Q: The target is an Actinomycetes methylated-DNA-[protein]-cysteine S-methyltransferase DNA binding domain-containing protein.

Target sequence: MTDTNTFELPGHAQRVLDIVDQIPSGRVSTYGLIAECLHARTGSGSARLVGQVMSRYGGASPWWRVVRADGTLPRQLRPDALAHYDDESTALVWRNPTKVDLDRAIWDPLTDA

Starting minibinder: LTPEQRERLRSFRNNLSTPEQLETLRRIAADPSESEERRENARFLLLEDRANRERLRRFLASLQ

The predicted pose of the binder on its target:
Amino acid sequence: MTDTNTFELPGHAQRVLDIVDQIPSGRVSTYGLIAECLHARTGSGSARLVGQVMSRYGGASPWWRVVRADGTLPRQLRPDALAHYDDESTALVWRNPTKVDLDRAIWDPLTDA
Amino acid sequence: LTPEQRERLRSFRNNLSTPEQLETLRRIAADPSESEERRENARFLLLEDRANRERLRRFLASLQ
């Protein structure tokens, strides 16, 4: 008997969110680094997939700790993210436009976990 | 190469964009008729591909 209940998170989404939940306060990772970690653990993963998971399922996770490879975020998330960075003392290059200082704040789930 | 190193190289290859994919992303990012959402997503993927290529270069250097 096949159970078609679709209320559960897909397995790949849960694995992405598990990685995001490991990012320490005051640190950030990138979509690409998370994708690399996911691929190492499961055999597949991409920055596109991580982006889709964060957009669809990331609201309860520390989503502000996931940034683009240049330290920026999608435009609509920047005001809310900035408040979190102030709370966590995350190193920034600029406040406006908000850009995280990856040289100081980057956390790589493959090497830092 | 260790099995772990070999698998990581395979991961890099699988995550790198092809020249055709990069051309498509660049075209979308530069096209004012595309929605801002599509253009921003294309720019995001281009940034991540460049970062992935840089990580690959560093990984290869670490094997020497």

A: All structures and outcomes here are computed rather than measured, with each effect judged by comparing predicted interfaces.

Q: What does F12Y do in the binder's first helix?

A: The modelled interaction gets weaker. F12 rests against target E36, whereas the tyrosine candidate cannot be placed reliably. The added hydroxyl may be hard to accommodate there.

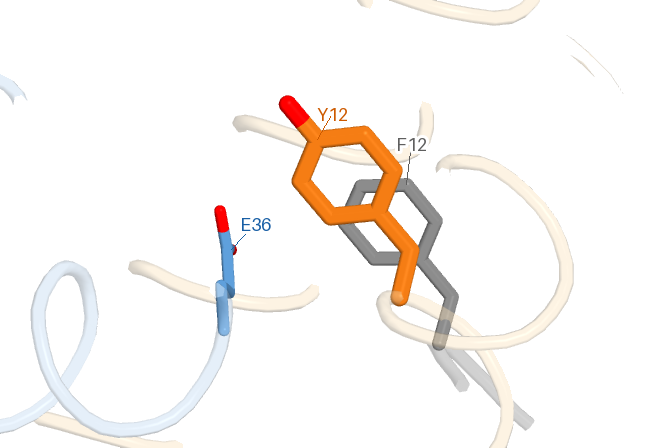
F12Y near target E36, with the old side chain gray, the new one orange and target residues blue. Throughout, dashed lines are the polar contacts of just the one model drawn; the discussion ignores those that don't recur across predictions.

Q: And L47F, in the third helix?

A: It scores far below the start. L47 lies against target R68 and D70, and with phenylalanine no clear binding arrangement emerges. A rigid ring may be too bulky here.

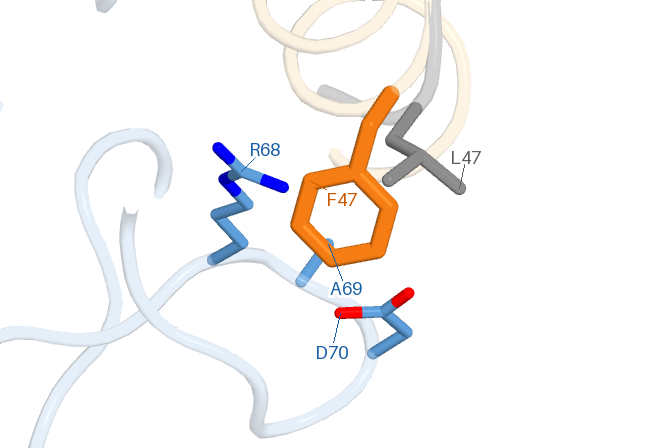
L47F overlaid on the earlier pose, with target R68, A69 and D70.

Q: How about L45E+R55K, on that same helix?

A: This candidate is predicted to bind much worse. Binder L45 touches target R48, while binder R55 meets target G32 and L33 and forms a salt bridge with target E36. The new contacts are uncertain, and neither edit can be singled out.

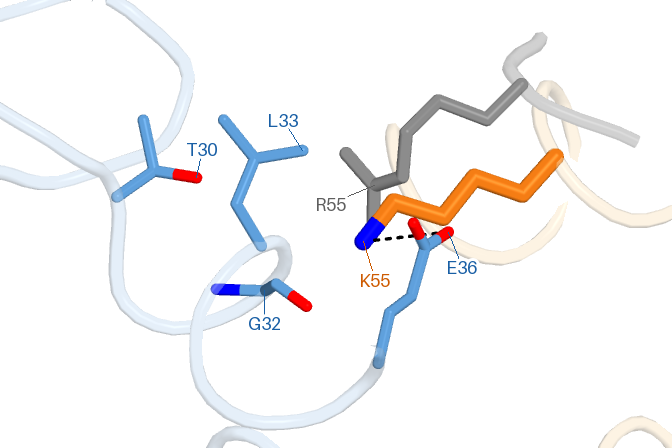
R55K with target T30, G32, L33 and E36.

Q: What happens with L45Y alone?

A: Predicted binding is far weaker. Leucine's contact with target R48 gives way to an ill-defined complex, perhaps because tyrosine needs more room.

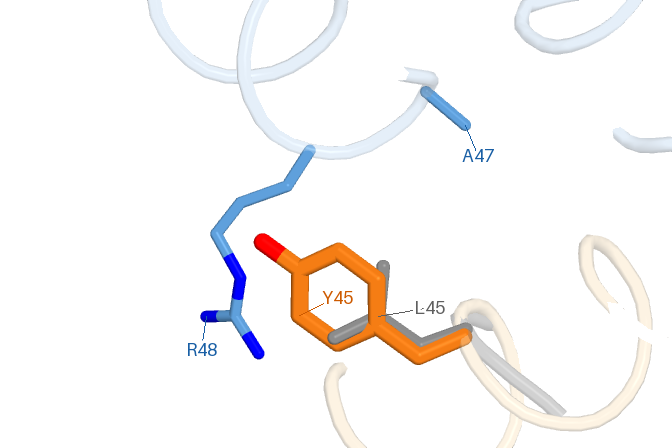
L45Y superimposed on the earlier pose, beside target A47 and R48.

Q: What about E36D, in the binder's third helix?

A: It scores far below the start. Binder E36 has no consistent target partner, and the aspartate candidate has no dependable placement, so the contacts do not explain the drop.

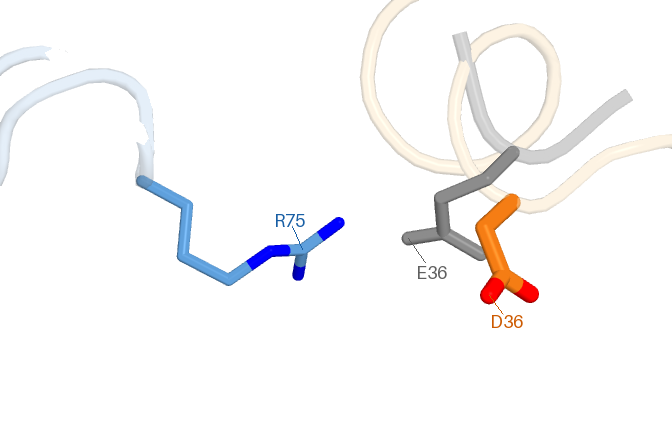
Binder E36D overlaid on the earlier pose, with target R75.

Q: Back in the first helix, how does S11D fare?

A: The modelled interaction gets much weaker. S11 touches and hydrogen-bonds to target H39; with aspartate, the binder's position becomes uncertain. A negative charge may be unwelcome near target E36.

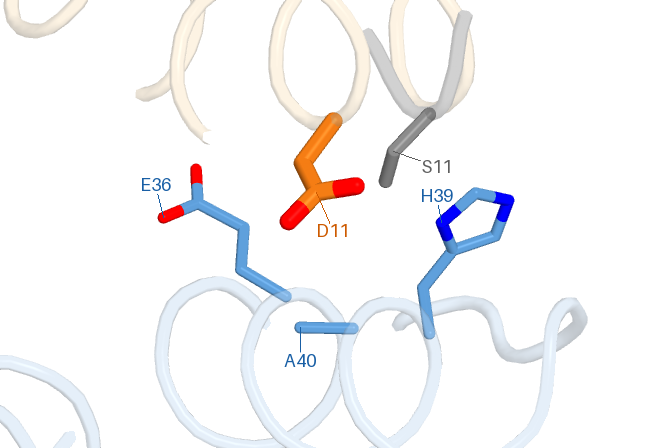
S11D with target E36, H39 and A40.

Q: And N15L, a turn further along?

A: This candidate is predicted to bind far more tightly. N15 only grazes target H39, G45 and S46, but leucine settles against target E36 and H39. It probably supplies a nonpolar surface suited to the glutamate's carbon chain and the histidine ring. Elsewhere, binder N14, F44 and L45 gain contacts with target H39, R68 and A47, respectively. The N15L candidate becomes the best design so far.

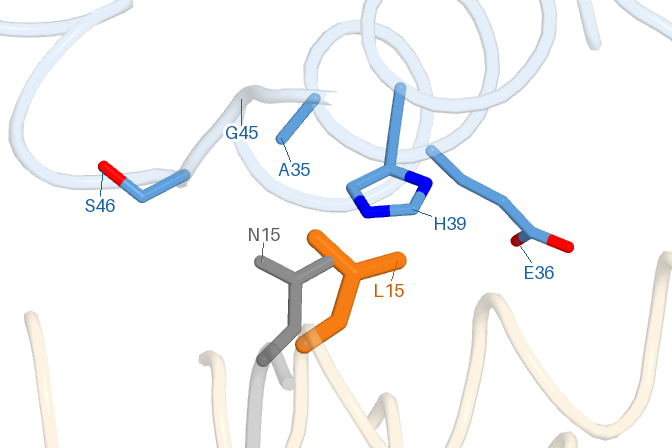
N15L with target A35, E36, H39, G45 and S46.

Q: With N15L kept, what does L47Q+R55N do?

A: It scores far below the best design so far. Before the edits, binder L47 sits against target R68, A69 and D70, and binder R55 touches target L33 and pairs with target E36. Afterward, no arrangement is convincing. Lost nonpolar packing, lost charge or both could be responsible.

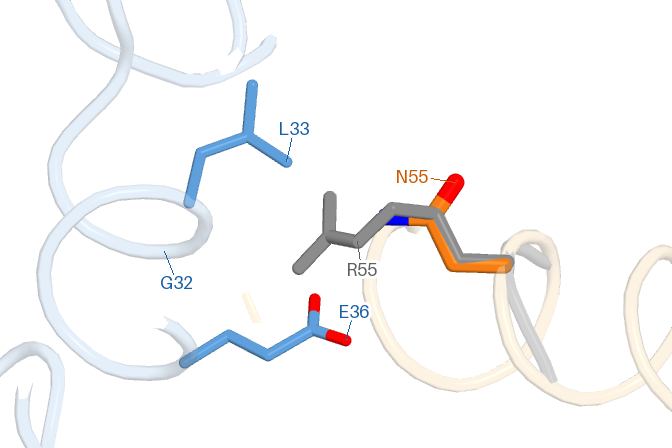
R55N placed on the earlier pose, with target G32, L33 and E36.

Q: How does R55F compare?

A: It is predicted to bind much more weakly, and its contacts are unresolved. Phenylalanine might cover target L33, but it cannot replace arginine's salt bridge to target E36.

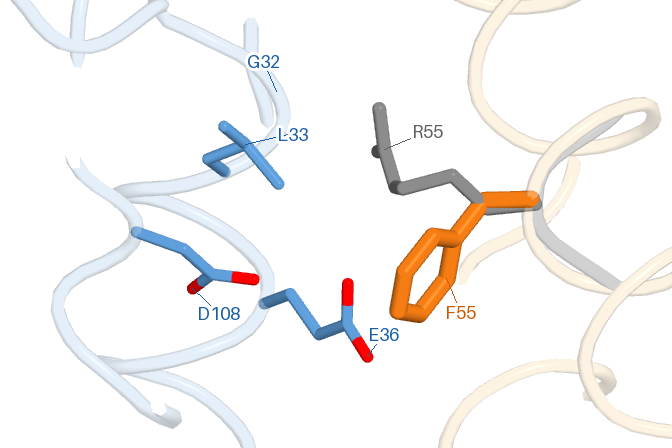
R55F overlaid on the earlier pose, with target G32, L33, E36 and D108.

Q: What about F44M, in the third helix?

A: The modelled interaction weakens sharply. F44 nestles against target Y31, A47 and R68, while the methionine candidate finds no reliable fit. A flexible chain probably fills that space less well than a flat ring.

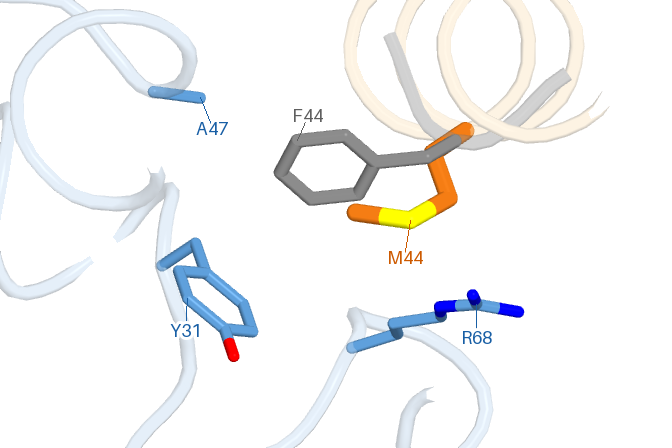
F44M superimposed on the earlier pose, among target Y31, A47 and R68.

Q: And R55I?

A: This scores far below the best design so far, with no trustworthy placement. Isoleucine is short, branched and uncharged, so it likely cannot reproduce arginine's reach across target L33 to E36.

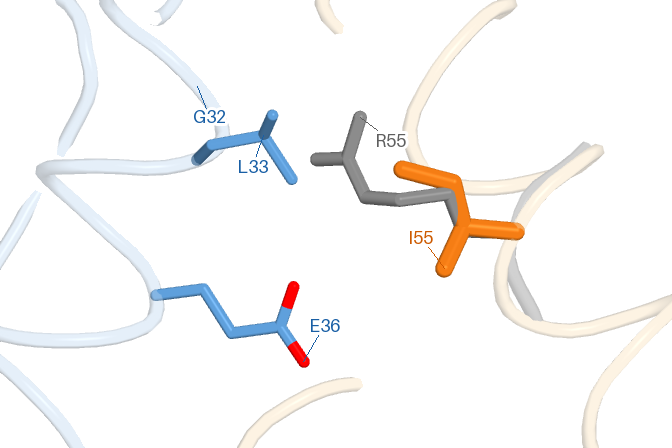
R55I placed on the earlier pose, near target G32, L33 and E36.

Q: What does R55Y give?

A: Predicted binding is much worse, and the complex is again poorly defined. Tyrosine can donate a hydrogen bond, but that apparently does not substitute for a positive charge facing target E36.

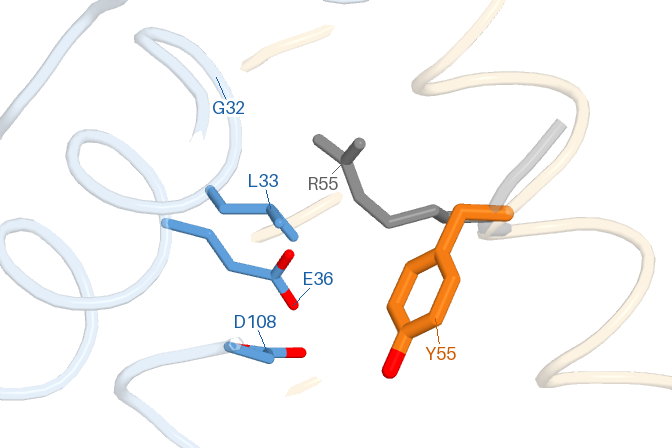
R55Y overlaid on the earlier pose, with target G32, L33, E36 and D108.

Q: How does S11A+N14E do in the first helix?

A: The modelled interaction gets far weaker. Both original residues meet target H39, S11 through a hydrogen bond and N14 through packing. The edits remove a hydroxyl and add a charge, but the resulting structure is too uncertain to show which matters.

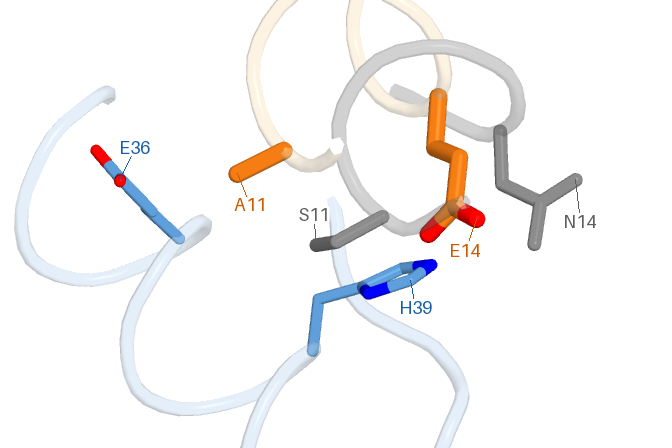
S11A+N14E with target E36 and H39.

Q: And S11A+R57E?

A: It scores about level with the best design so far and is not carried forward. A11 still touches target H39, though without serine's hydrogen bond. Binder position 57, in the third helix, has no lasting target contact before or after. The hydrogen bond thus seems dispensable in this setting.

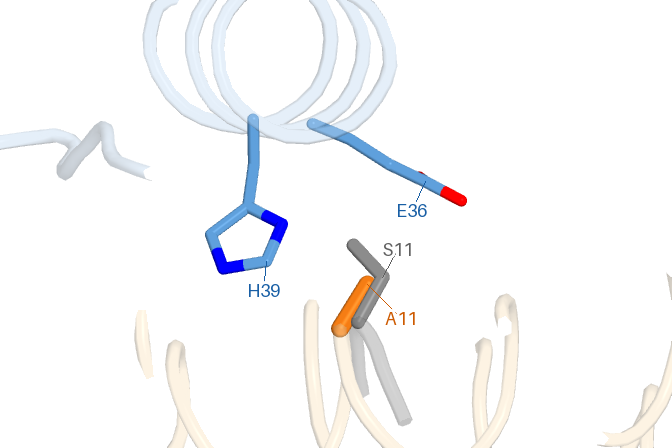
S11A beside target E36 and H39.

Q: What comes of N14E+L25D, spanning the first and second helices?

A: The pair is predicted to bind better, and both edits join N15L in the best design so far. E14 keeps the packing against target H39 and adds a hydrogen bond to it. Where L25 only brushes target R48, D25 forms a salt bridge. Either edit could supply the gain. Since N14E also appears in the much lower-scoring S11A+N14E, its effect may depend on the residues that accompany it.

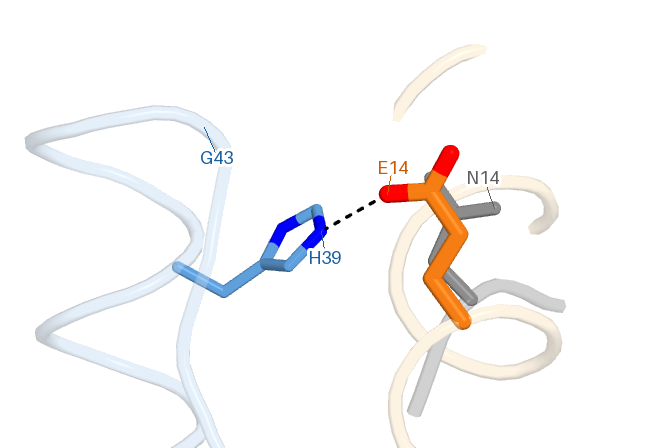
N14E with target H39 and G43.

Q: On that design, what does L47K do?

A: It is predicted to bind far more weakly. Leucine's fit against target R68, A69 and D70 gives way to an uncertain arrangement. Lysine may be repelled by target R68, and together with the other replacements here, this suggests a need for a medium-sized nonpolar side chain.

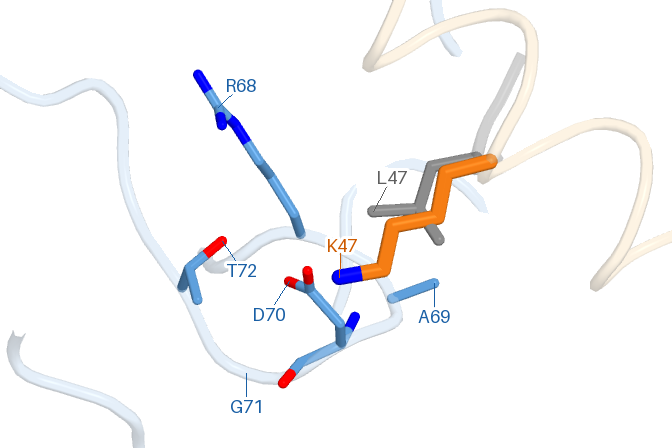
L47K superimposed on the earlier pose, with target R68 through T72.

Q: How about F44I+L45M?

A: This candidate scores far below the best design so far. F44 touches target Y31 and A47, but I44 keeps only Y31. M45 retains leucine's contact with target R48 and adds target A47. Binder E37 and E40 pick up target S55 and P74, respectively, yet binder L47 loses target A69, and binder R43 approaches the like charge of target R68. The helix may be seated less favorably, though the two edits' effects cannot be separated.

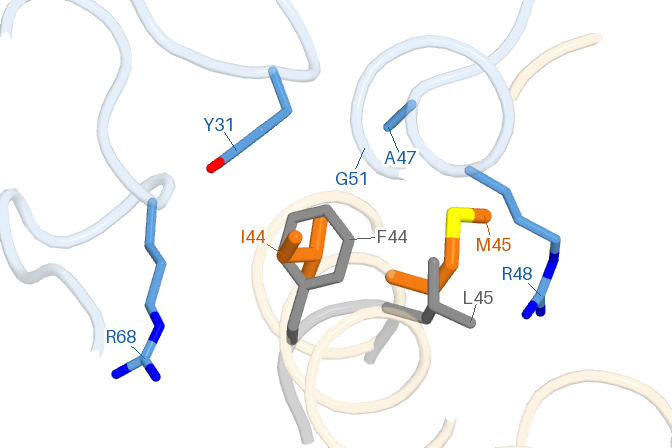
F44I+L45M with target Y31, A47, R48, G51 and R68.

Q: What does R55K do by itself?

A: The modelled interaction gets weaker. Lysine preserves the salt bridge to target E36 but loses arginine's contact with target L33, while binder E40 gains one with target P74. The drop is milder than with the uncharged replacements, albeit on a different background, suggesting that both charge and packing count.

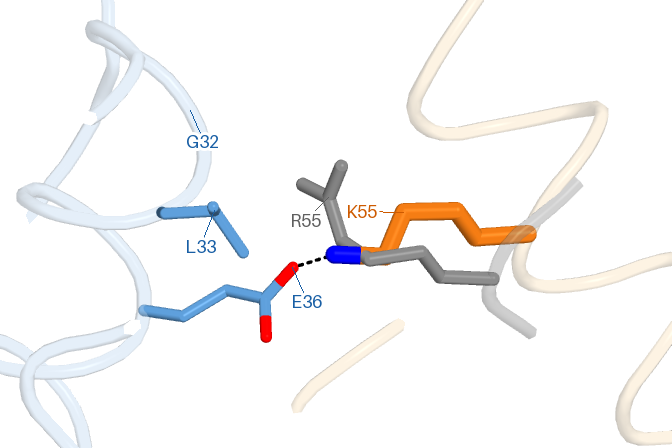
R55K near target G32, L33 and E36.

Q: And N52L, in the third helix?

A: It is predicted to bind more tightly and is carried forward. N52 has no regular target contact, whereas leucine leans against target E36. As at binder position 15, swapping an amide for a nonpolar side chain seems to improve packing on that glutamate.

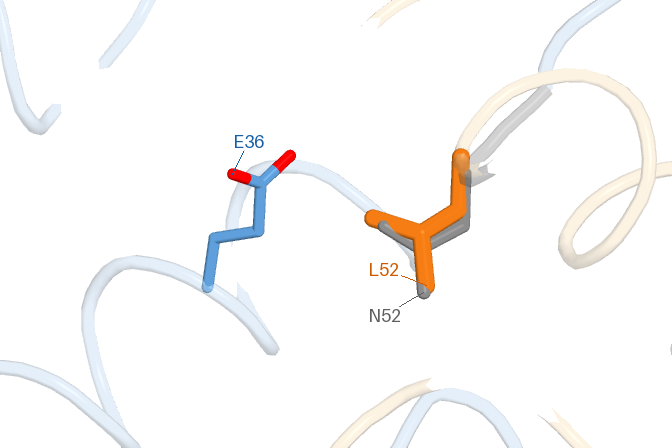
N52L beside target E36.

Q: Which candidate ranks highest overall?

A: The one carrying N14E+N15L+L25D+N52L, which scores far above the start and has a confidently predicted interface.

Its sequence: LTPEQRERLRSFRELLSTPEQLETDRRIAADPSESEERRENARFLLLEDRALRERLRRFLASLQ

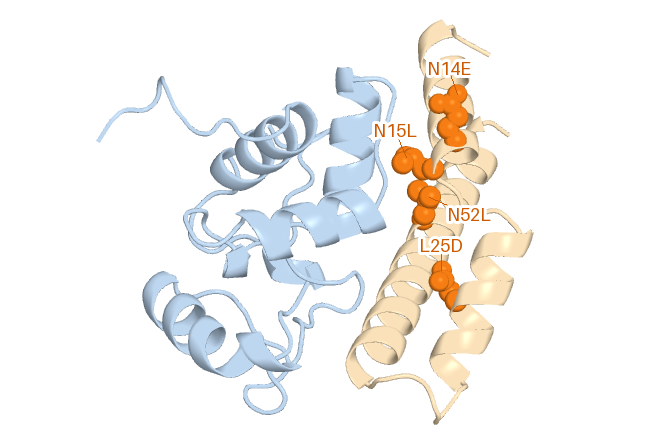
The whole final complex, with the target pale blue, the binder pale orange and side chains that differ from the start as orange spheres.

Q: So what does this target want from a binder?

A: Around target E36 and H39, the predictions favor a mix of nonpolar packing and polar pairing. Binder leucines at 15 and 52 lie against the glutamate, and binder R8 and R55 form salt bridges with it. Binder S11 and E14 hydrogen-bond to the histidine, and binder D25 pairs with target R48, although E14 and D25 are supported only as a pair.

Along the binder's third helix, they favor phenylalanine at 44 against target Y31, A47 and R68, leucine at 45 against target R48, and leucine at 47 against target R68 to D70. Acidic residues complete this modelled face: binder E48 hydrogen-bonds to the backbone of target G32 and A69, while binder E36 and E40 pair with target R75 and R68, respectively.

On the binder, the predictions argue against aromatic rings at 45 or 47, lysine at 47, methionine at 44, tyrosine at 12, and aspartate at 11 or 36. They also favor keeping arginine at 55, where lysine scores lower and the uncharged replacements score far lower.